The target is a helix-turn-helix domain protein from Chitinophagaceae.

Target sequence: MRKRRPSARRPIAQELSAAETEKLLNKIGKALKNKRQVRTTLESFSYEINVSRSAMTRYESGGDMYLSTFLKLLHGLDIKPEEFFKDV

Starting nanobody, numbered sequentially along the chain: QVQLQQSGGGLVQAGGSLRLSCAASGRTDSSRAVGWFRQAPGKEREFVGGITAYLGTTTYADSVRGRFTISRDDAKATVYLQMNSLKPEDTAVYYCATGYILLGRFPEESFDIWGQGTQVTVSS

Folding the sequences together gives this model.
């Protein structure tokens, strides 16, 4: 029977927990909703950017998304990423 | 509390050039696009061209495409409208405006902060 050797491990100073990730995604979702609301309705934006209303609702409620999807949303809203994160 | 100050208008002969300036003062949101509009006597205000906040993509009305160019100087918080090959039909009061746009579109309704207007007169 082959024995496994203990592997060397690098210390991790801090990990982002699932709860902390959810909190941050909720802040991002809320900021996204606020920025979209001053420009257009969810229905109109979803149609124009070709993203389902249910997907947009999920993103604005703290749902996870690809970074490329996020950048597509910011581009459609004409928002610089650095400006968006001033409110997160 | 953003204010737009315009300058650079005047009288010019047909075929001439002018550069209009639109300087923002006060705290500005970098997510605001800039649009240029004009209104000739007795006519509705019309879109001339605009520049998006994110990528700085420019769009022009067909009547000015190839003759007018929009540029931005971030250090001076100023947007320019370079007007070349001017025609008498370009005679109007020119306005710059800022607002939150969608999908690179510049409907007048998106613009809630306006400059004071600058007269441009093109003589034949």

All structures and binding outcomes here come from computation, and none from experiment.

What does L102I do in the nanobody's CDR3, where Leu102 rests against the target's Thr40, Phe45 and Leu77? Predicted binding is improved, and this mutant becomes the current lead. Ile102 keeps Thr40 and Leu77 but trades Phe45 for Arg39. Both side chains are hydrophobic and equal in size, so isoleucine's earlier branching probably fits this patch better.

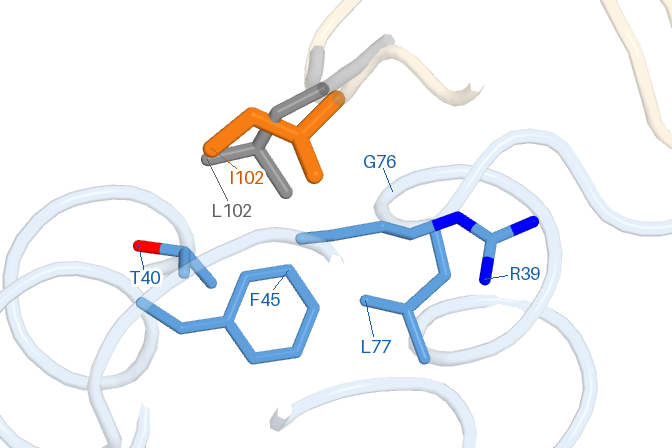
L102I beside target Arg39, Thr40, Phe45 and Leu77, with the old side chain gray, the new one orange and target residues blue. Each close-up shows one of several predicted models, with close polar atoms joined by dashes; the text follows the consensus of the predictions, so the two can differ.

How do L55I and R105Y fare together, given that Leu55 in CDR2 touches target His75 and Arg105 in CDR3 forms a salt bridge with target Glu48? The mutant ranks far worse. Ile55 still meets His75, and binder Tyr54 even adds target Leu74, but Tyr105 finds no lasting partner. The missing charge pair is the likelier cause, though neither swap is tested alone.

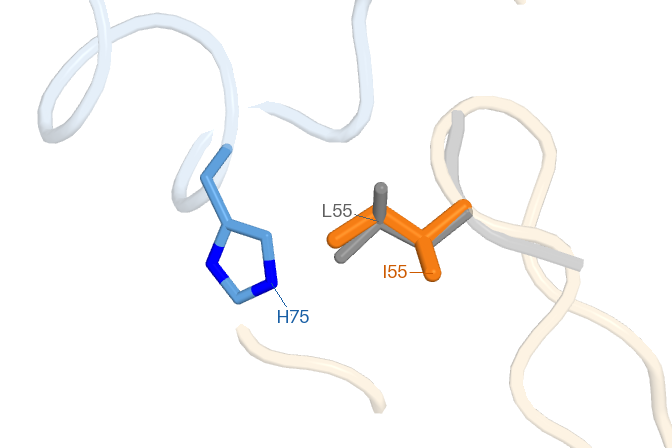
L55I next to target His75.

Binder Tyr54 lies across the target's His75 and Asp78 through Pro81, while Leu103 leans on target Glu48. What follows from Y54F with L103A? There is a predicted gain, and both swaps enter the current lead. Phe54 adds target Leu74, and binder Ser31 now touches target Ile79. Ala103 gives up Glu48 but keeps the position's backbone hydrogen bond to target Gly76. Shedding the hydroxyl may suit the ring's partly hydrophobic surroundings, although this pair cannot assign the credit.

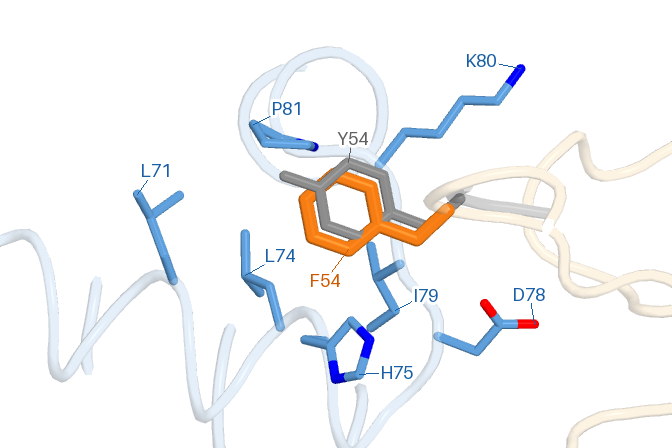
Y54F among target Leu74, His75 and Asp78 through Pro81.

In CDR1, Asp29 sits near the like-charged target Glu83, and Ser31 touches Ile79. What if D29G and S31D are combined with F54L, which replaces the ring spanning target Leu74 to Pro81? Predicted binding is reduced. Gly29 makes no stable contact, Asp31 brings its own negative charge up to Glu83, and binder Ser30 loses its hydrogen bond to that glutamate. Leu54 misses Leu74 and Pro81. Repulsion and thinner coverage could both contribute.

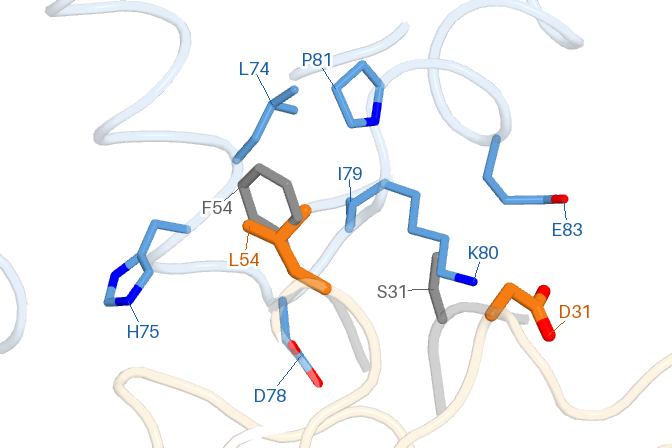
F54L and S31D with target Leu74, His75, Asp78 through Pro81, and Glu83.

What does F54Y alone do, returning a hydroxyl to the ring that touches target Leu74? It brings a predicted loss. Tyr54 no longer reaches Leu74, and binder Ser31 leaves Ile79. This isolates a preference for phenylalanine, plausibly because the hydroxyl is awkward to accommodate near a hydrophobic residue.

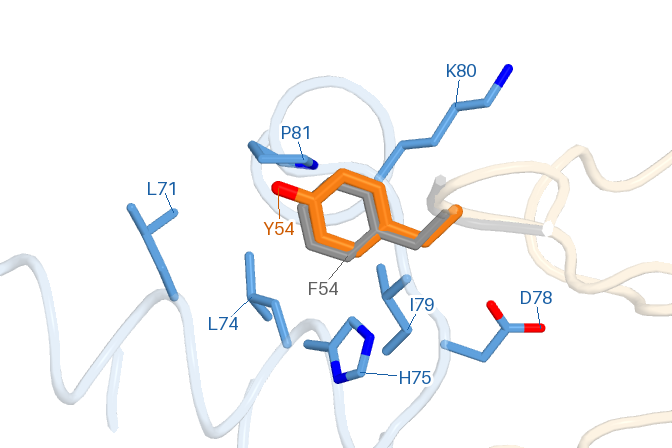
F54Y with target Leu74, His75 and Asp78 through Pro81.

Binder Ser31 touches target Ile79, Ala53 bonds to Asp78 through its backbone, and Arg105 pairs with Glu48. How does a mutant with S31P, A53T and R105H compare? It ranks worse than the current lead. Thr53 adds packing and hydrogen bonding with Asp78, but His105 offers Glu48 only a hydrogen bond. Pro31 meets Glu83, Ser30's bond to that residue disappears, and Phe54 loses Leu74. Mostly uncharged histidine may be a poor substitute for arginine, though the blame cannot be divided.

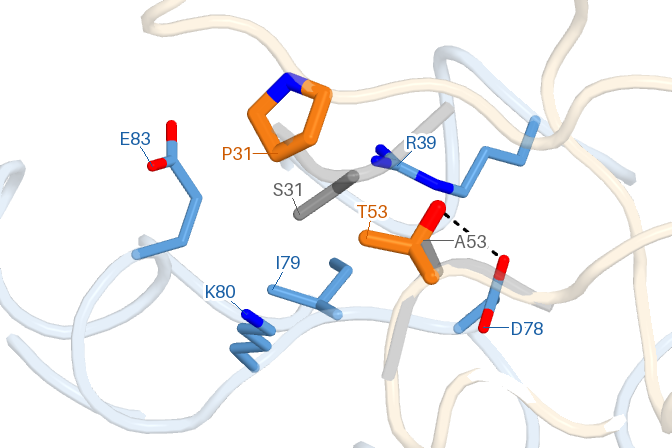
S31P and A53T near target Arg39, Asp78, Ile79, Lys80 and Glu83.

Ser110 in CDR3 has no persistent contact with the target. What comes of S110D? Predicted binding is essentially unchanged, and the swap is not kept. Asp110 finds no partner either, so its charge is probably too distant to matter.

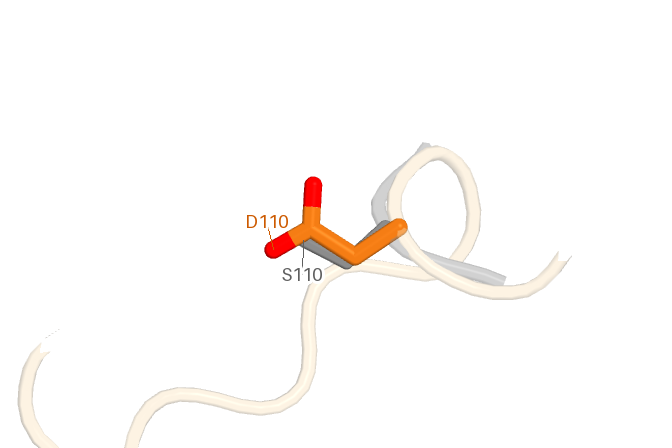
S110D, with no target residue close enough to be drawn.

What happens when D29Y removes the charge near target Glu83 and F54S replaces the ring lying across Leu74, His75 and Asp78 through Pro81? The result is a predicted loss. Tyr29 does not engage the target. Ser54 gains a hydrogen bond to Asp78 but otherwise touches only Ile79, while binder Ser30 and Ser31 lose Glu83 and Ile79, respectively. A small polar group probably cannot make up for a broad aromatic face.

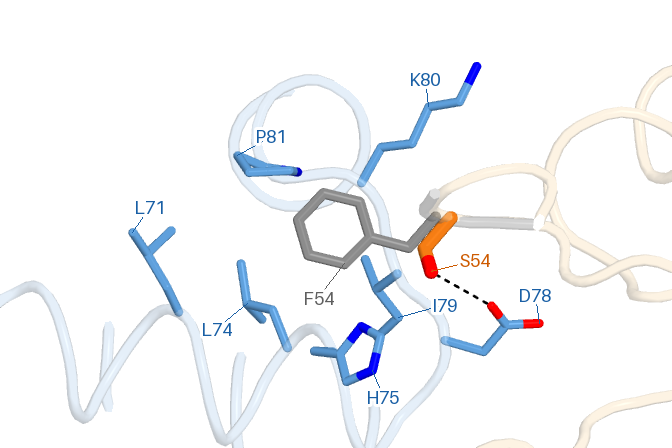
F54S with target Leu74, His75 and Asp78 through Pro81.

And if D29Y, again near Glu83, is instead paired with L55Y, replacing the leucine against target His75? This mutant ranks about level with the current lead, which stays. Tyr29 remains unengaged. Tyr55 turns to target Lys80, Pro81 and Glu82, hydrogen bonding to the last, while Phe54 loses Pro81 and Ser31 loses Ile79. The new contacts may simply offset those surrendered.

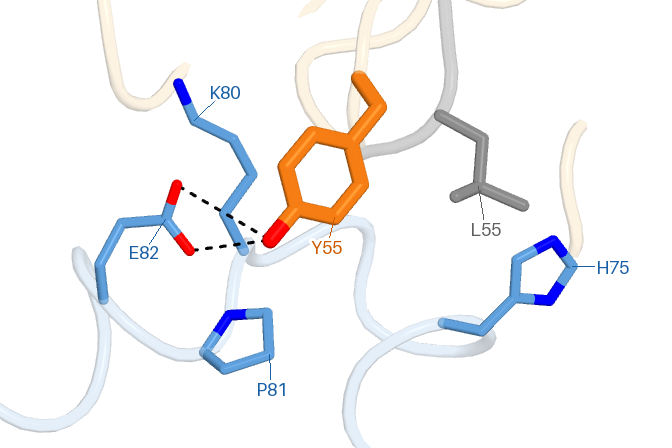
L55Y with target His75, Lys80, Pro81 and Glu82.

Ala103 holds target Gly76 through its backbone alone. What does A103L do alongside D29Y and L55Y, at the positions near Glu83 and His75? Predicted binding is improved, and all three swaps join the current lead. Tyr29 and Tyr55 behave as before, while Leu103 recovers the contact with Glu48. Binder Arg27 also forms a salt bridge with target Glu83, despite nearby target Lys35 and Lys86. Only A103L separates this mutant from the previous one, so leucine helps in this setting, perhaps by covering the carbon stem of Glu48. Why Arg27 engages is unclear.

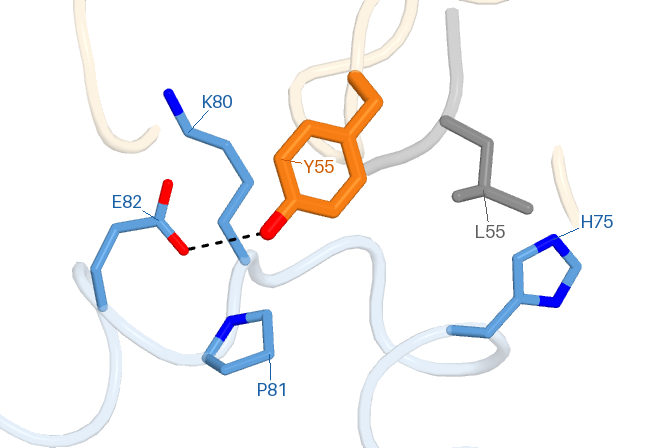
L55Y, one of this mutant's swaps, with target His75, Lys80, Pro81 and Glu82.

Tyr100 in CDR3 lies against target Arg39. What is the effect of Y100K? The mutant ranks worse. Lys100 still touches Arg39, but an aromatic ring is likely a better neighbor for arginine than another positive charge. Binder Tyr55 also shifts toward His75, losing Lys80, Pro81 and its hydrogen bond to Glu82.

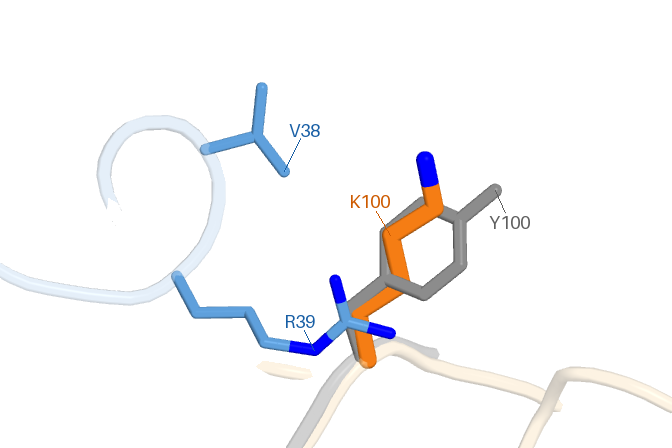
Y100K beside target Val38 and Arg39.

Binder Tyr55 covers target Lys80 through Glu82, and Ile101 presses against Asp78. Where do Y55G and I101G leave the design? They give a large predicted loss. Gly55 has no lasting contact, Gly101 holds Asp78 only by a backbone hydrogen bond, and Arg27's salt bridge to Glu83 goes. Glycine removes packing surface and loosens loops, and either effect could matter at either position.

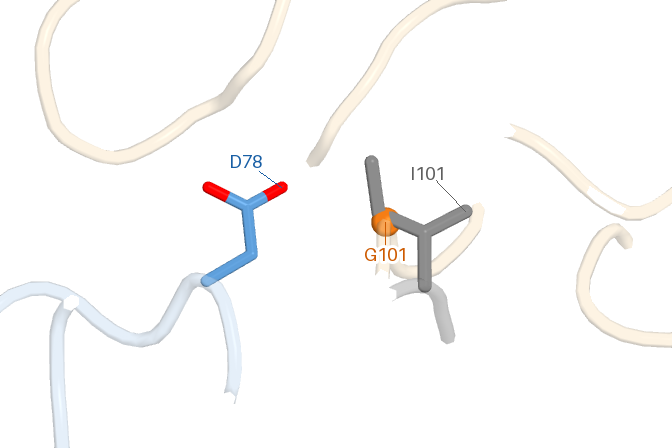
I101G next to target Asp78.

In the current lead, Arg27 forms salt bridges with target Glu83 and Asp87, Ser30 hydrogen bonds to Glu83, and Arg105 pairs with Glu48. What about R27Y, S30K and R105K together? Predicted binding is greatly reduced. Tyr27 disengages and Lys30 only grazes target Lys80 and Glu83, whereas Lys105 preserves the salt bridge. That points toward CDR1's lost hold on the acidic residues, without clearing Lys105.

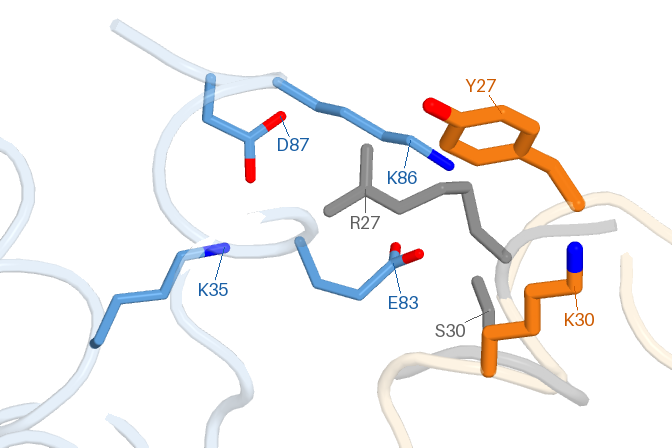
R27Y and S30K with target Lys35, Glu83, Lys86 and Asp87.

How does the design respond to Y55L and I101V, which shrink the side chains against target Lys80 through Glu82 and against Asp78? It ranks far worse. Leu55 returns to His75, giving up the Glu82 hydrogen bond, while Val101 still touches Asp78. The contacts do not fully explain so large a drop, since the earlier mutant introducing Tyr55 with Tyr29 was neutral. Isoleucine's extra carbon may matter too.

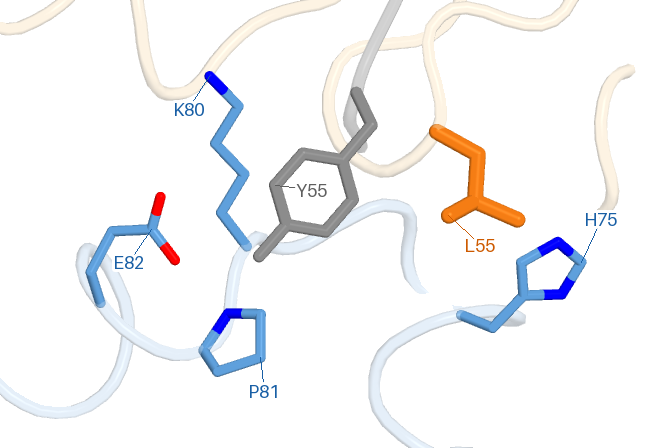
Y55L with target His75, Lys80, Pro81 and Glu82.

Ala53 in CDR2 makes a backbone hydrogen bond to target Asp78. What does A53Q do? The predicted loss is large, and the complex can no longer be modelled with confidence, so its contacts are unknown. Glutamine may be too long for a spot so close to the target, where the shorter threonine still finds room.

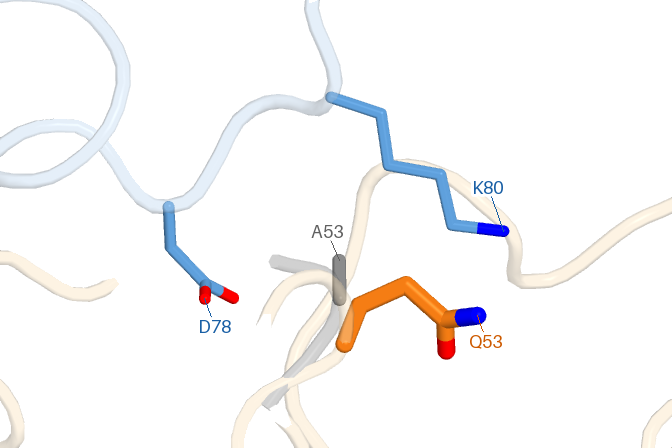
A53Q near target Asp78 and Lys80.

What do R27Y and S30Y do, replacing the arginine that pairs with target Glu83 and Asp87 and the serine that bonds to Glu83? Predicted binding is reduced. Tyr27 has no stable partner, Tyr30 merely brushes Lys80 and Glu83, and binder Tyr55 loses some contact with Glu82. The lost polar bonds are a plausible cause, but the two positions never change separately.

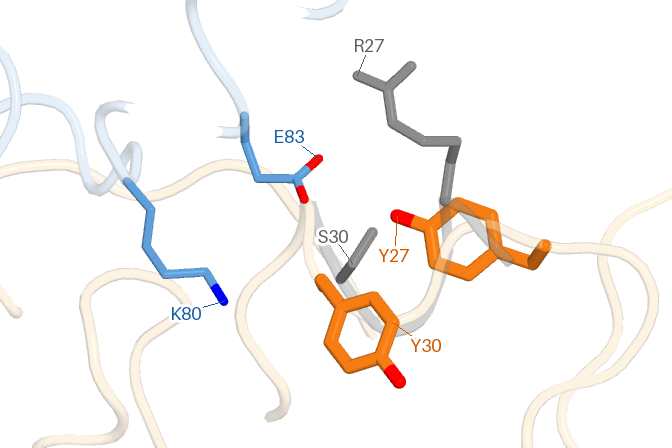
R27Y and S30Y near target Lys80 and Glu83, with the old binder laid onto the new pose.

The best design overall carries D29Y, Y54F, L55Y and L102I, with its original Leu103 restored. It ranks far better than the start, and its interface is confidently predicted.

Final sequence: QVQLQQSGGGLVQAGGSLRLSCAASGRTYSSRAVGWFRQAPGKEREFVGGITAFYGTTTYADSVRGRFTISRDDAKATVYLQMNSLKPEDTAVYYCATGYIILGRFPEESFDIWGQGTQVTVSS

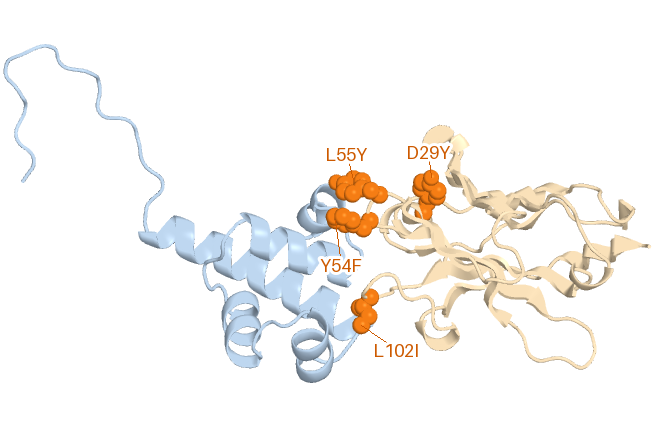
The whole final complex, with the target pale blue, the binder pale orange and side chains that differ from the start as orange spheres.

For this target, the predictions favor a binder that grips the Asp78 to Lys80 loop and its flanking helices. Backbone bonds from binder positions 53 and 54 to target Asp78, and from 103 to Gly76, hold the center. Around them, the preferred side chains are a small alanine at 53, phenylalanine at 54 across target Leu74 to Lys80, tyrosine at 100 against Arg39, isoleucine at 102 against Arg39, Thr40 and Leu77, and leucine at 103 against Glu48.

Less certain, because they change only alongside other swaps, are binder Ile101 against target Asp78 and the polar partners for the target's acidic residues: Arg27 for Glu83 and Asp87, Ser30 for Glu83, Tyr55 for Glu82 and Arg105 for Glu48. The predictions argue against a long side chain at 53, a hydroxyl on the ring at 54 and a positive charge at 100. More tentatively, they discourage shrinking 54, 55 or 101, placing an acid at 31, or giving up the salt bridges.